Changing a helical minibinder against a DUF1934 family protein

The starting design is a 93-residue helical minibinder that lies across the strands and neighbouring loops of its target, a DUF1934 family protein from Pseudostreptobacillus hongkongensis. All structures and effects on binding here are computed estimates, and none has been measured.

Target sequence: MEIEFLNLLDNERSVHNIECLMKENKYKFSIEKDEYEISIFDNELHISRMGEISYINKHKKGKITKSNMSLKDMSFDVYIVTTKLDIDDKNINLMYNMYTDRNAINLISSFDIKIKF

Starting design: MEEKAERIERKVRKRLREKGFDVDPQLISVLVRIAVRRNPDSSDEEIEEMVSELLEFQVENGFSETIFLAAVVASLEFGNFSSLRRKLRRLAS

Structure prediction before any mutation:
């Protein structure tokens, strides 16, 4: 599995070639001691991260969703607006914006995530 | 690792207090511990300077804790504290 993370506003990119554990609609893997789980649904994608940073992001195209994030023992809410979600047997293409308010005014960053199985 | 983080945390608190910055001790602790873990070859002085400058910038620009923490999370997707100041500067403009 190859994962490419791109922070669009800050032009930062990382690529990871990693082994994942697949069971049903779930893919489990680790990056730098953080544990990830991707859950694939018909029109939704859930990405959970557990570690130094912890969150569950729920992605549905054109929808705003709340994510409660933690950085070690401090927690806060962000709002995720998914602008692209294309899923097929071999590829996931996800784009989303992260905001600090539910009206999507205070943009923190924009992300492009590409996954190849 | 724990002793190094505690030493640096005390120095950061002292520096911020001497400059008149009122920063949540929990936020200081979280940033120091992350910085120590992600920069295992950095000296105490390098980490103290890095964390103190970020927190001074946060206070000077009036960022809420939520905006600051969200920016930290966005930066740590790539494991790099050094770009965080640029991200915060973009958000302030």
């Amino acid at each position: 599995m190859e994962i490419e993370f791109l922070n669009l506003l800050d032009n930062e990119r990382s690529v990871h070639n990693i082994e994942c554990l697949m069971k049903e609609n779930k893919y489990k893997f680790s990056i730098e001691k953080d544990e990830y789980e991707i859950s694939i649904f018909d029109n939704e994608l859930h990405i959970s991260r557990m570690g130094e940073i912890s969150y569950i992001n729920k992605h549905k195209k054109g929808k705003i969703t709340k994510s409660n994030m933690s950085l070690k023992d401090m927690s806060f809410d962000v709002y995720i607006v998914t602008t692209k979600l294309d899923i097929d047997d071999k590829n996931i293409n996800l784009m989303y914006n992260m905001y600090t308010d539910r009206n999507a005014i205070n943009l923190i960053s924009s992300f492009d995530i590409k996954i190849k199985f | 690792m724990e002793e190094k983080a505690e030493r640096i945390e005390r120095k950061v608190r002292k520096r911020l207090r001497e400059k008149g910055f009122d920063v949540d001790p929990q936020l200081i602790s979280v940033l120091v511990r992350i910085a120590v873990r992600r920069n295992p070859d950095s000296s105490d002085e390098e980490i103290e300077e890095m964390v103190s400058e970020l927190l001074e910038f946060q206070v000077e620009n009036g960022f809420s804790e939520t905006i600051f923490l969200a920016a930290v999370v966005a930066s740590l997707e790539f494991g790099n504290f050094s770009s965080l100041r640029r991200k915060l500067r973009r958000l302030a403009s």

The binder's helix 4 rests on a nonpolar patch that includes target Ile53, Leu71, Met74, Phe76 and Ile108. Helix 2 runs beside target Glu52 and the stretch from Leu71 to Met74, while helix 5 meets target Asp10 and Glu12. Each candidate changes the binder and is compared with the parent, the best design so far.

1. Do Ile67→Phe and Leu69→Phe bring about stronger binding than the parent's? Result: No, predicted binding weakens greatly. In the parent's helix 4, Ile67 rests on target Thr100, and Leu69 on target Met74 and Phe76. The candidate cannot be placed reliably on the target, so there are no new contacts to explain the loss.

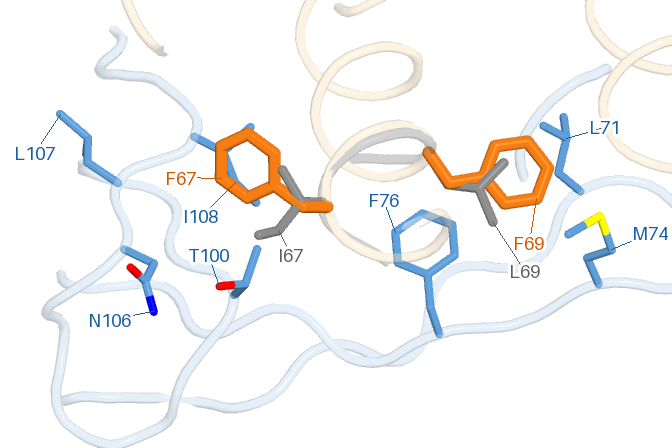
Ile67→Phe and Leu69→Phe near target Met74, Phe76 and Thr100, with old side chains in gray, new ones in orange and target residues in blue. These views use one predicted model apiece and draw its polar contacts as dashes; the text counts only contacts that most of the models share.

2. Is there any binding benefit from Leu69→Tyr? Result: None; it is a large predicted liability. Tyrosine still touches target Met74 and Phe76, but in the binder's helix 2, Val30 loses target Met74 and Ile34 loses target Glu52 and Leu71. The bigger ring may disturb how the neighbouring helix sits.

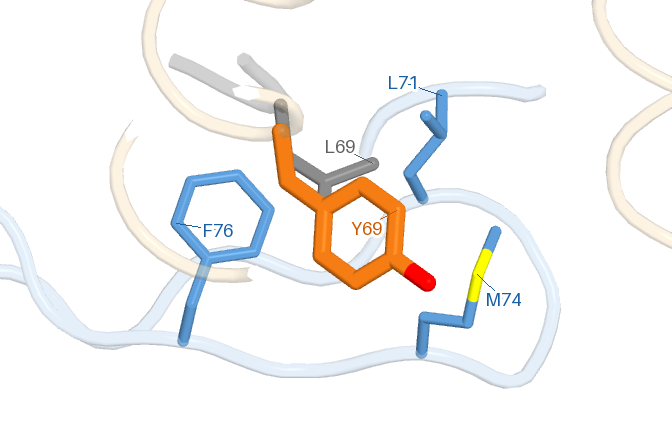
Leu69→Tyr beside target Leu71, Met74 and Phe76.

3. Is binding gained or reduced with Phe78→Thr? Result: Gained, in the prediction. At this helix 4 position, phenylalanine lies against target Phe5, Leu6, Asn7, Glu12 and Arg13. Threonine keeps all but Arg13 and hydrogen-bonds to Glu12, while binder Glu77 gains contacts with target Tyr96 and Phe111. A small hydroxyl side chain probably suits this partly polar surface better. This candidate becomes the parent.

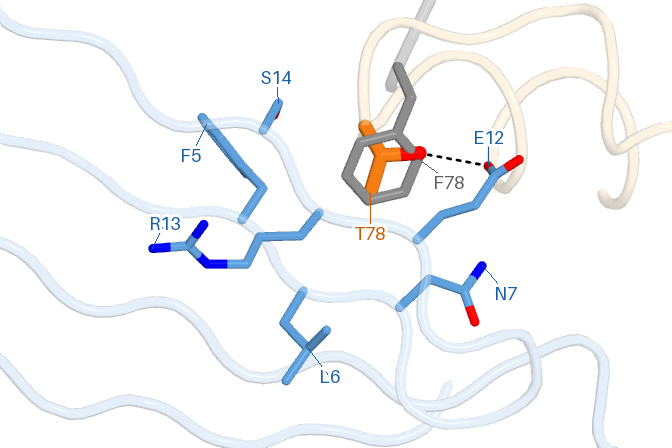
Phe78→Thr beside target Phe5, Asn7, Glu12 and Arg13.

4. Ile34→Asn with Arg90→Trp: keep or toss? Result: Toss; modelled binding worsens sharply. In helix 2, asparagine only grazes target Glu52, which isoleucine rested against, and binder Arg38 loses its salt bridge to that glutamate. In helix 5, tryptophan touches target Leu9 as arginine did. A loosened helix 2 is a plausible cause, though either change could be responsible.

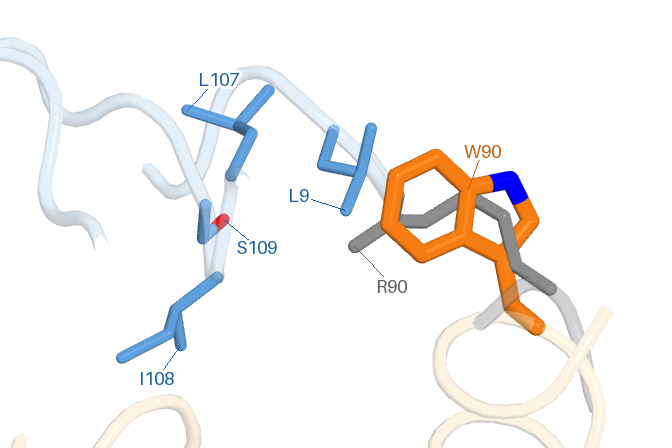
Arg90→Trp near target Leu9 and Ile108.

5. Does Leu76→Trp strengthen binding? Result: No, computed binding weakens. Leucine, in helix 4, sits on target Ile53, and tryptophan spreads onto target Arg49 and Glu52 as well. However, binder Ile34 loses target Glu52 and binder Arg38 loses its salt bridge to target Glu32, suggesting that the ring crowds helix 2.

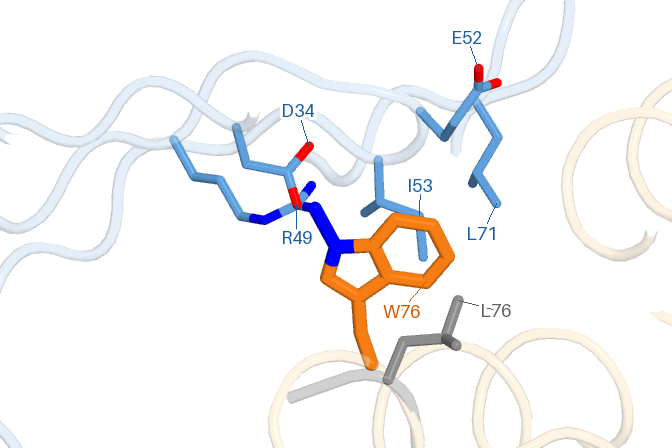
Leu76→Trp beside target Arg49, Glu52 and Ile53.

6. Does Ala70→Phe offer any binding benefit? Result: No real benefit or harm is predicted. Alanine, in helix 4, touches target Ile108, and the ring adds target Phe76, Val78 and Thr100. Binder Leu27 and Val30 both lose target Met74, which may offset the gain. The parent stays.

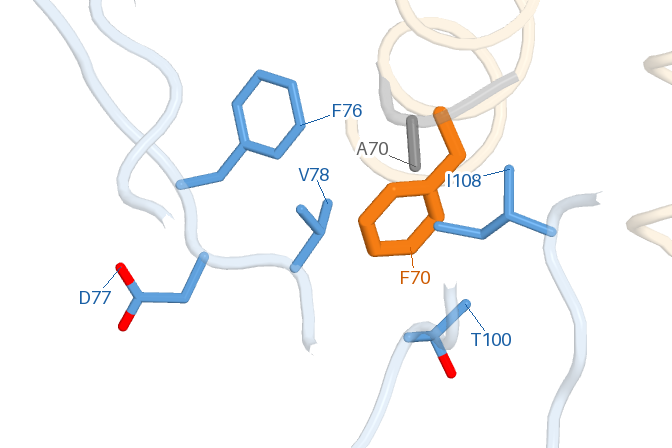
Ala70→Phe beside target Phe76, Val78, Thr100 and Ile108.

7. Is binding gained or reduced with Ala74→Ser? Result: Neither; the prediction hardly moves. This helix 4 position trades a nonpolar contact with target Phe111 for hydrogen bonds to target Asn7 and Ser109. Such bonds may do little more than replace those made with water. Alanine stays.

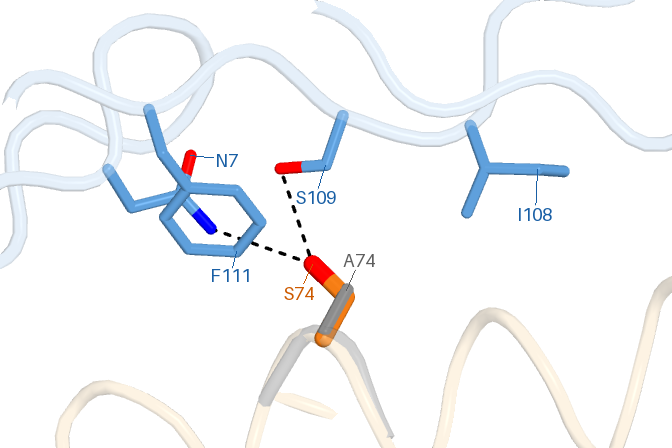
Ala74→Ser beside target Asn7, Ser109 and Phe111.

8. Arg33→Tyr with Ile67→Glu: keep or toss? Result: Keep; predicted binding improves. In helix 2, arginine barely reaches target Lys72, whereas tyrosine lies against it and brings no competing positive charge. Glutamate exchanges isoleucine's contact with target Thr100 for a hydrogen bond to target Asn106. Either change or both may help, and the pair passes into the new parent.

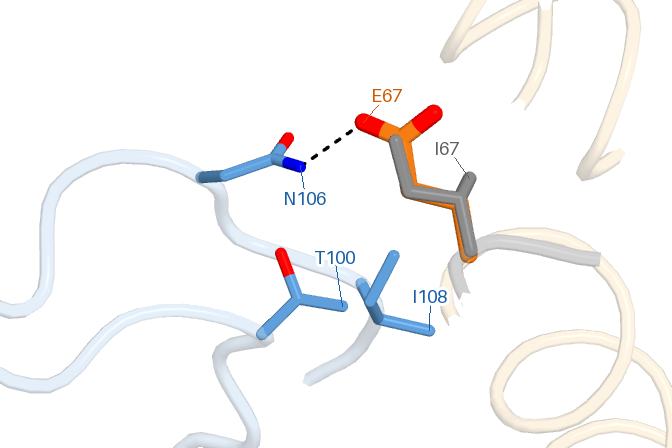
Ile67→Glu near target Thr100 and Asn106.

9. Does Leu69→Gly give stronger binding than the parent's? Result: No, weaker binding is expected. Glycine scarcely touches target Met74 and Phe76, which leucine covered, and binder Val30 and Glu65 also lose that methionine. Removing the side chain probably leaves a gap and may destabilize the helix.

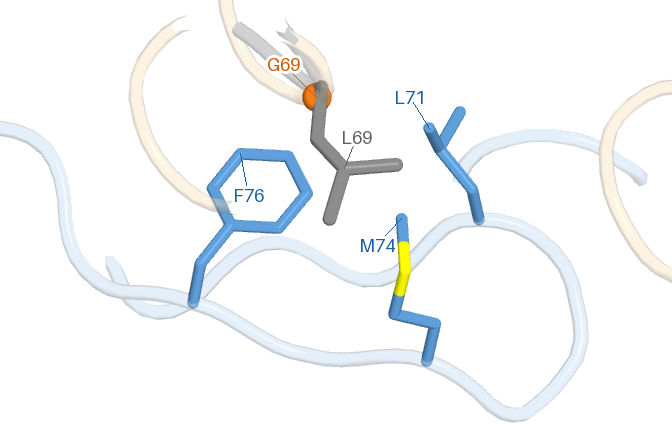
Leu69→Gly beside target Leu71, Met74 and Phe76.

10. Is there any binding benefit from Leu76→His? Result: None; it is a predicted liability. Histidine keeps leucine's contact with target Ile53 and hydrogen-bonds to target Arg49, but binder Val30 loses target Lys72 and binder Ile34 loses target Glu52. As with tryptophan, a ring here seems to cost helix 2 some of its fit.

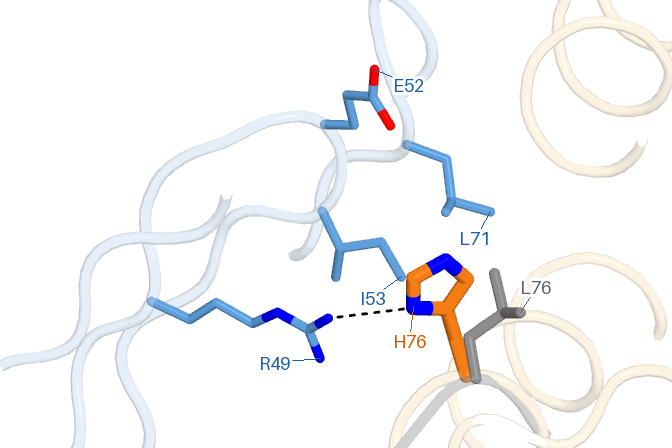
Leu76→His beside target Arg49, Glu52 and Ile53.

11. Is binding gained or reduced with Leu69→Phe and Arg90→Phe? Result: Greatly reduced, as modelled. Phe69 adds target Leu71 to leucine's partners, and Phe90 settles on target Leu9, which arginine only brushes in this parent. Yet binder Glu65, Glu67 and Val72 lose target Met74, Asn106 and Leu71, respectively. The earlier tyrosine result makes the ring at 69 a suspect, without clearing the other change.

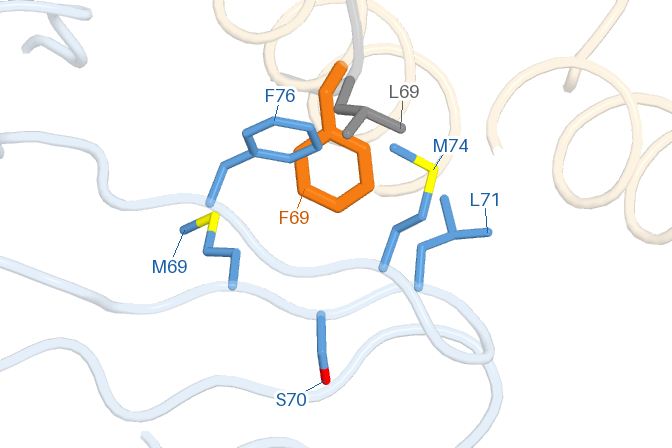
Leu69→Phe beside target Leu71, Met74 and Phe76.

12. Leu69→Ile with Ala71→Gln: keep or toss? Result: Toss; computed binding is far worse. Isoleucine keeps target Phe76 but trades target Met74 for Leu71. Glutamine, also in helix 4, hydrogen-bonds to the backbone of target Ile108, which alanine hardly touched. Leucine's exact shape may matter, although the two effects cannot be separated.

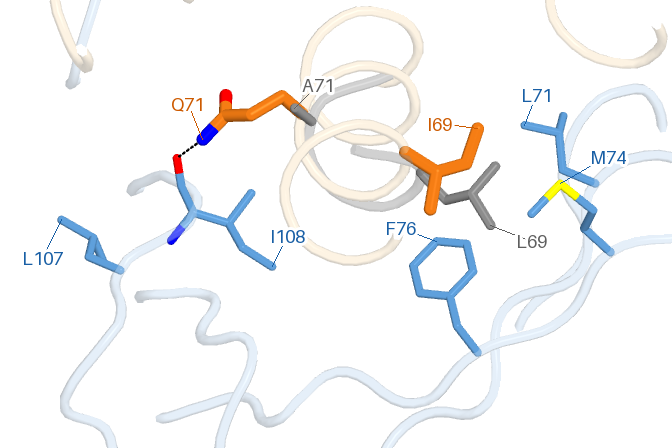
Leu69→Ile and Ala71→Gln near target Leu71, Met74, Phe76 and Ile108.

13. Do Val72→Phe and Leu91→Pro bring about stronger binding? Result: No, predicted binding falls steeply. In helix 4, phenylalanine meets target Leu71 just as valine did. Proline gives up leucine's contact with target Ile108 and finds no lasting replacement. It could also distort the end of helix 5, but the ring may share the blame.

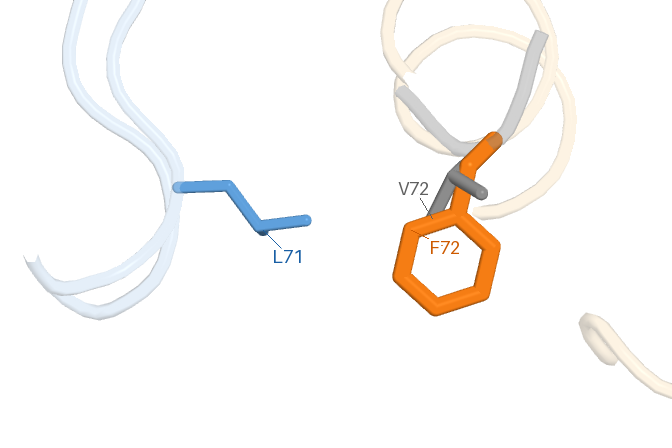
Val72→Phe beside target Leu71.

14. Do Ile34→His and Arg38→Glu offer any binding benefit? Result: None; the pair is predicted to do harm. Histidine keeps target Leu71 but loses target Glu52. Arginine's salt bridges to target Glu32 and Glu52 disappear, and the new glutamate sits near Glu32. Repulsion between these acids plausibly contributes, even though binder Tyr33 picks up target Glu52.

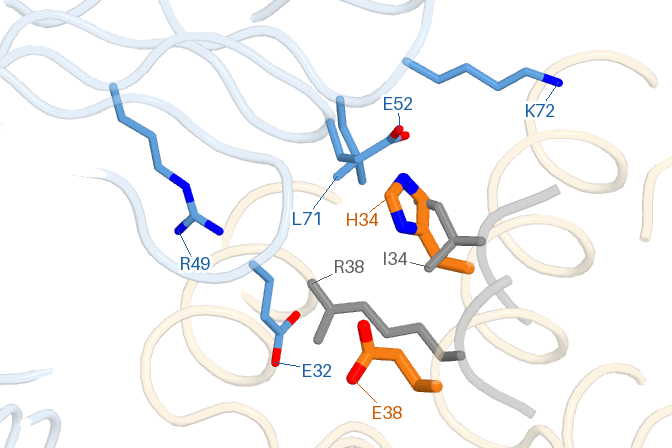
Ile34→His and Arg38→Glu near target Glu32, Arg49, Glu52 and Leu71.

15. Is binding gained or reduced with Val30→Leu and Glu67→Leu? Result: Neither; modelled binding is about the same. In helix 2, Leu30 touches target Leu71, Lys72 and Met74, as valine did. Leu67 swaps the hydrogen bond to target Asn106 for contact with target Thr100, so that bond appears dispensable in this pairing. The parent stays.

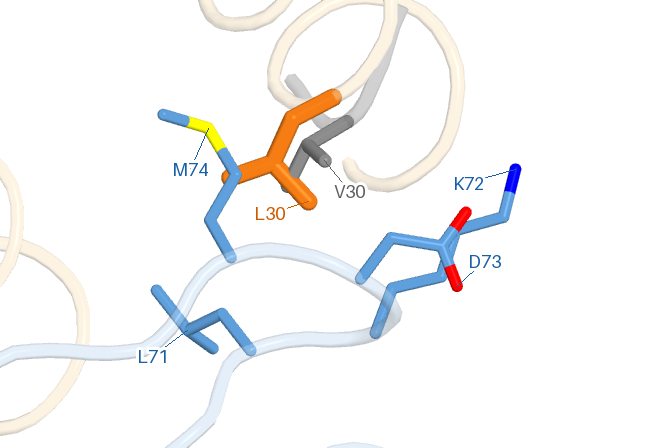
Val30→Leu beside target Leu71, Lys72 and Met74.

16. Arg37→Ile with Glu77→Lys: keep or toss? Result: Toss; binding is expected to worsen greatly. Isoleucine, in helix 2, cannot make arginine's salt bridge to target Glu52. Lysine, in helix 4, still touches target Tyr55 and Phe111 and hydrogen-bonds to target Tyr96, but forfeits glutamate's salt bridge to target Arg49. The broken charge pairs are a likely cause, in unknown proportions.

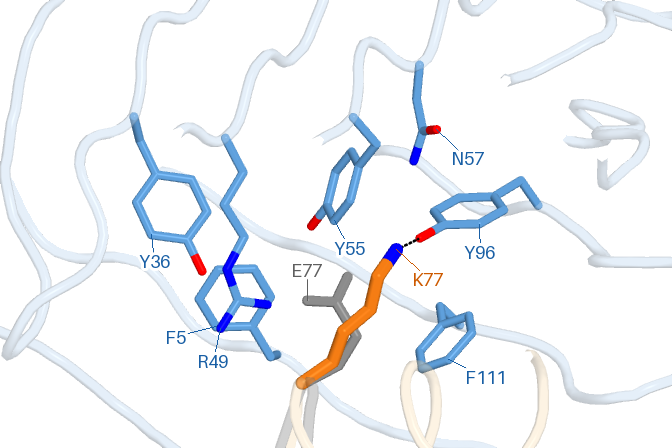
Glu77→Lys near target Arg49, Tyr55, Tyr96 and Phe111.

The best design overall is candidate 8, which carries Arg33→Tyr, Ile67→Glu and Phe78→Thr. It has a confidently modelled interface and is predicted to bind better than the starting design.

Final design: MEEKAERIERKVRKRLREKGFDVDPQLISVLVYIAVRRNPDSSDEEIEEMVSELLEFQVENGFSETEFLAAVVASLETGNFSSLRRKLRRLAS

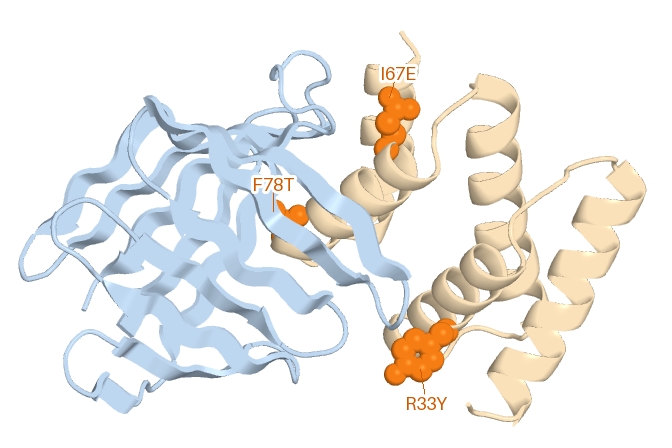
The whole final complex, with the target in pale blue, the binder in pale orange and the side chains that differ from the start as orange spheres.

For this target, the predictions favor a core of modest nonpolar side chains: binder Leu69 on target Met74 and Phe76, and binder Leu76 on target Ile53. Binder Val30, Ile34, Val72, Val73 and Leu91 extend that packing. Around it, they favor retaining binder Arg37 and Arg38 by target Glu52 and binder Glu77 by target Arg49, although these were changed only in pairs. At the edges, they prefer threonine at binder position 78, facing target Glu12, and Tyr33 together with Glu67. Binder positions 70 and 74 tolerate phenylalanine and serine, respectively, without gain.

The predictions argue against rings at binder positions 69 and 76, glycine at 69, and combinations that reverse paired charges or put proline in helix 5. Extra contacts at one position are not enough, especially when helix 2 loses its own.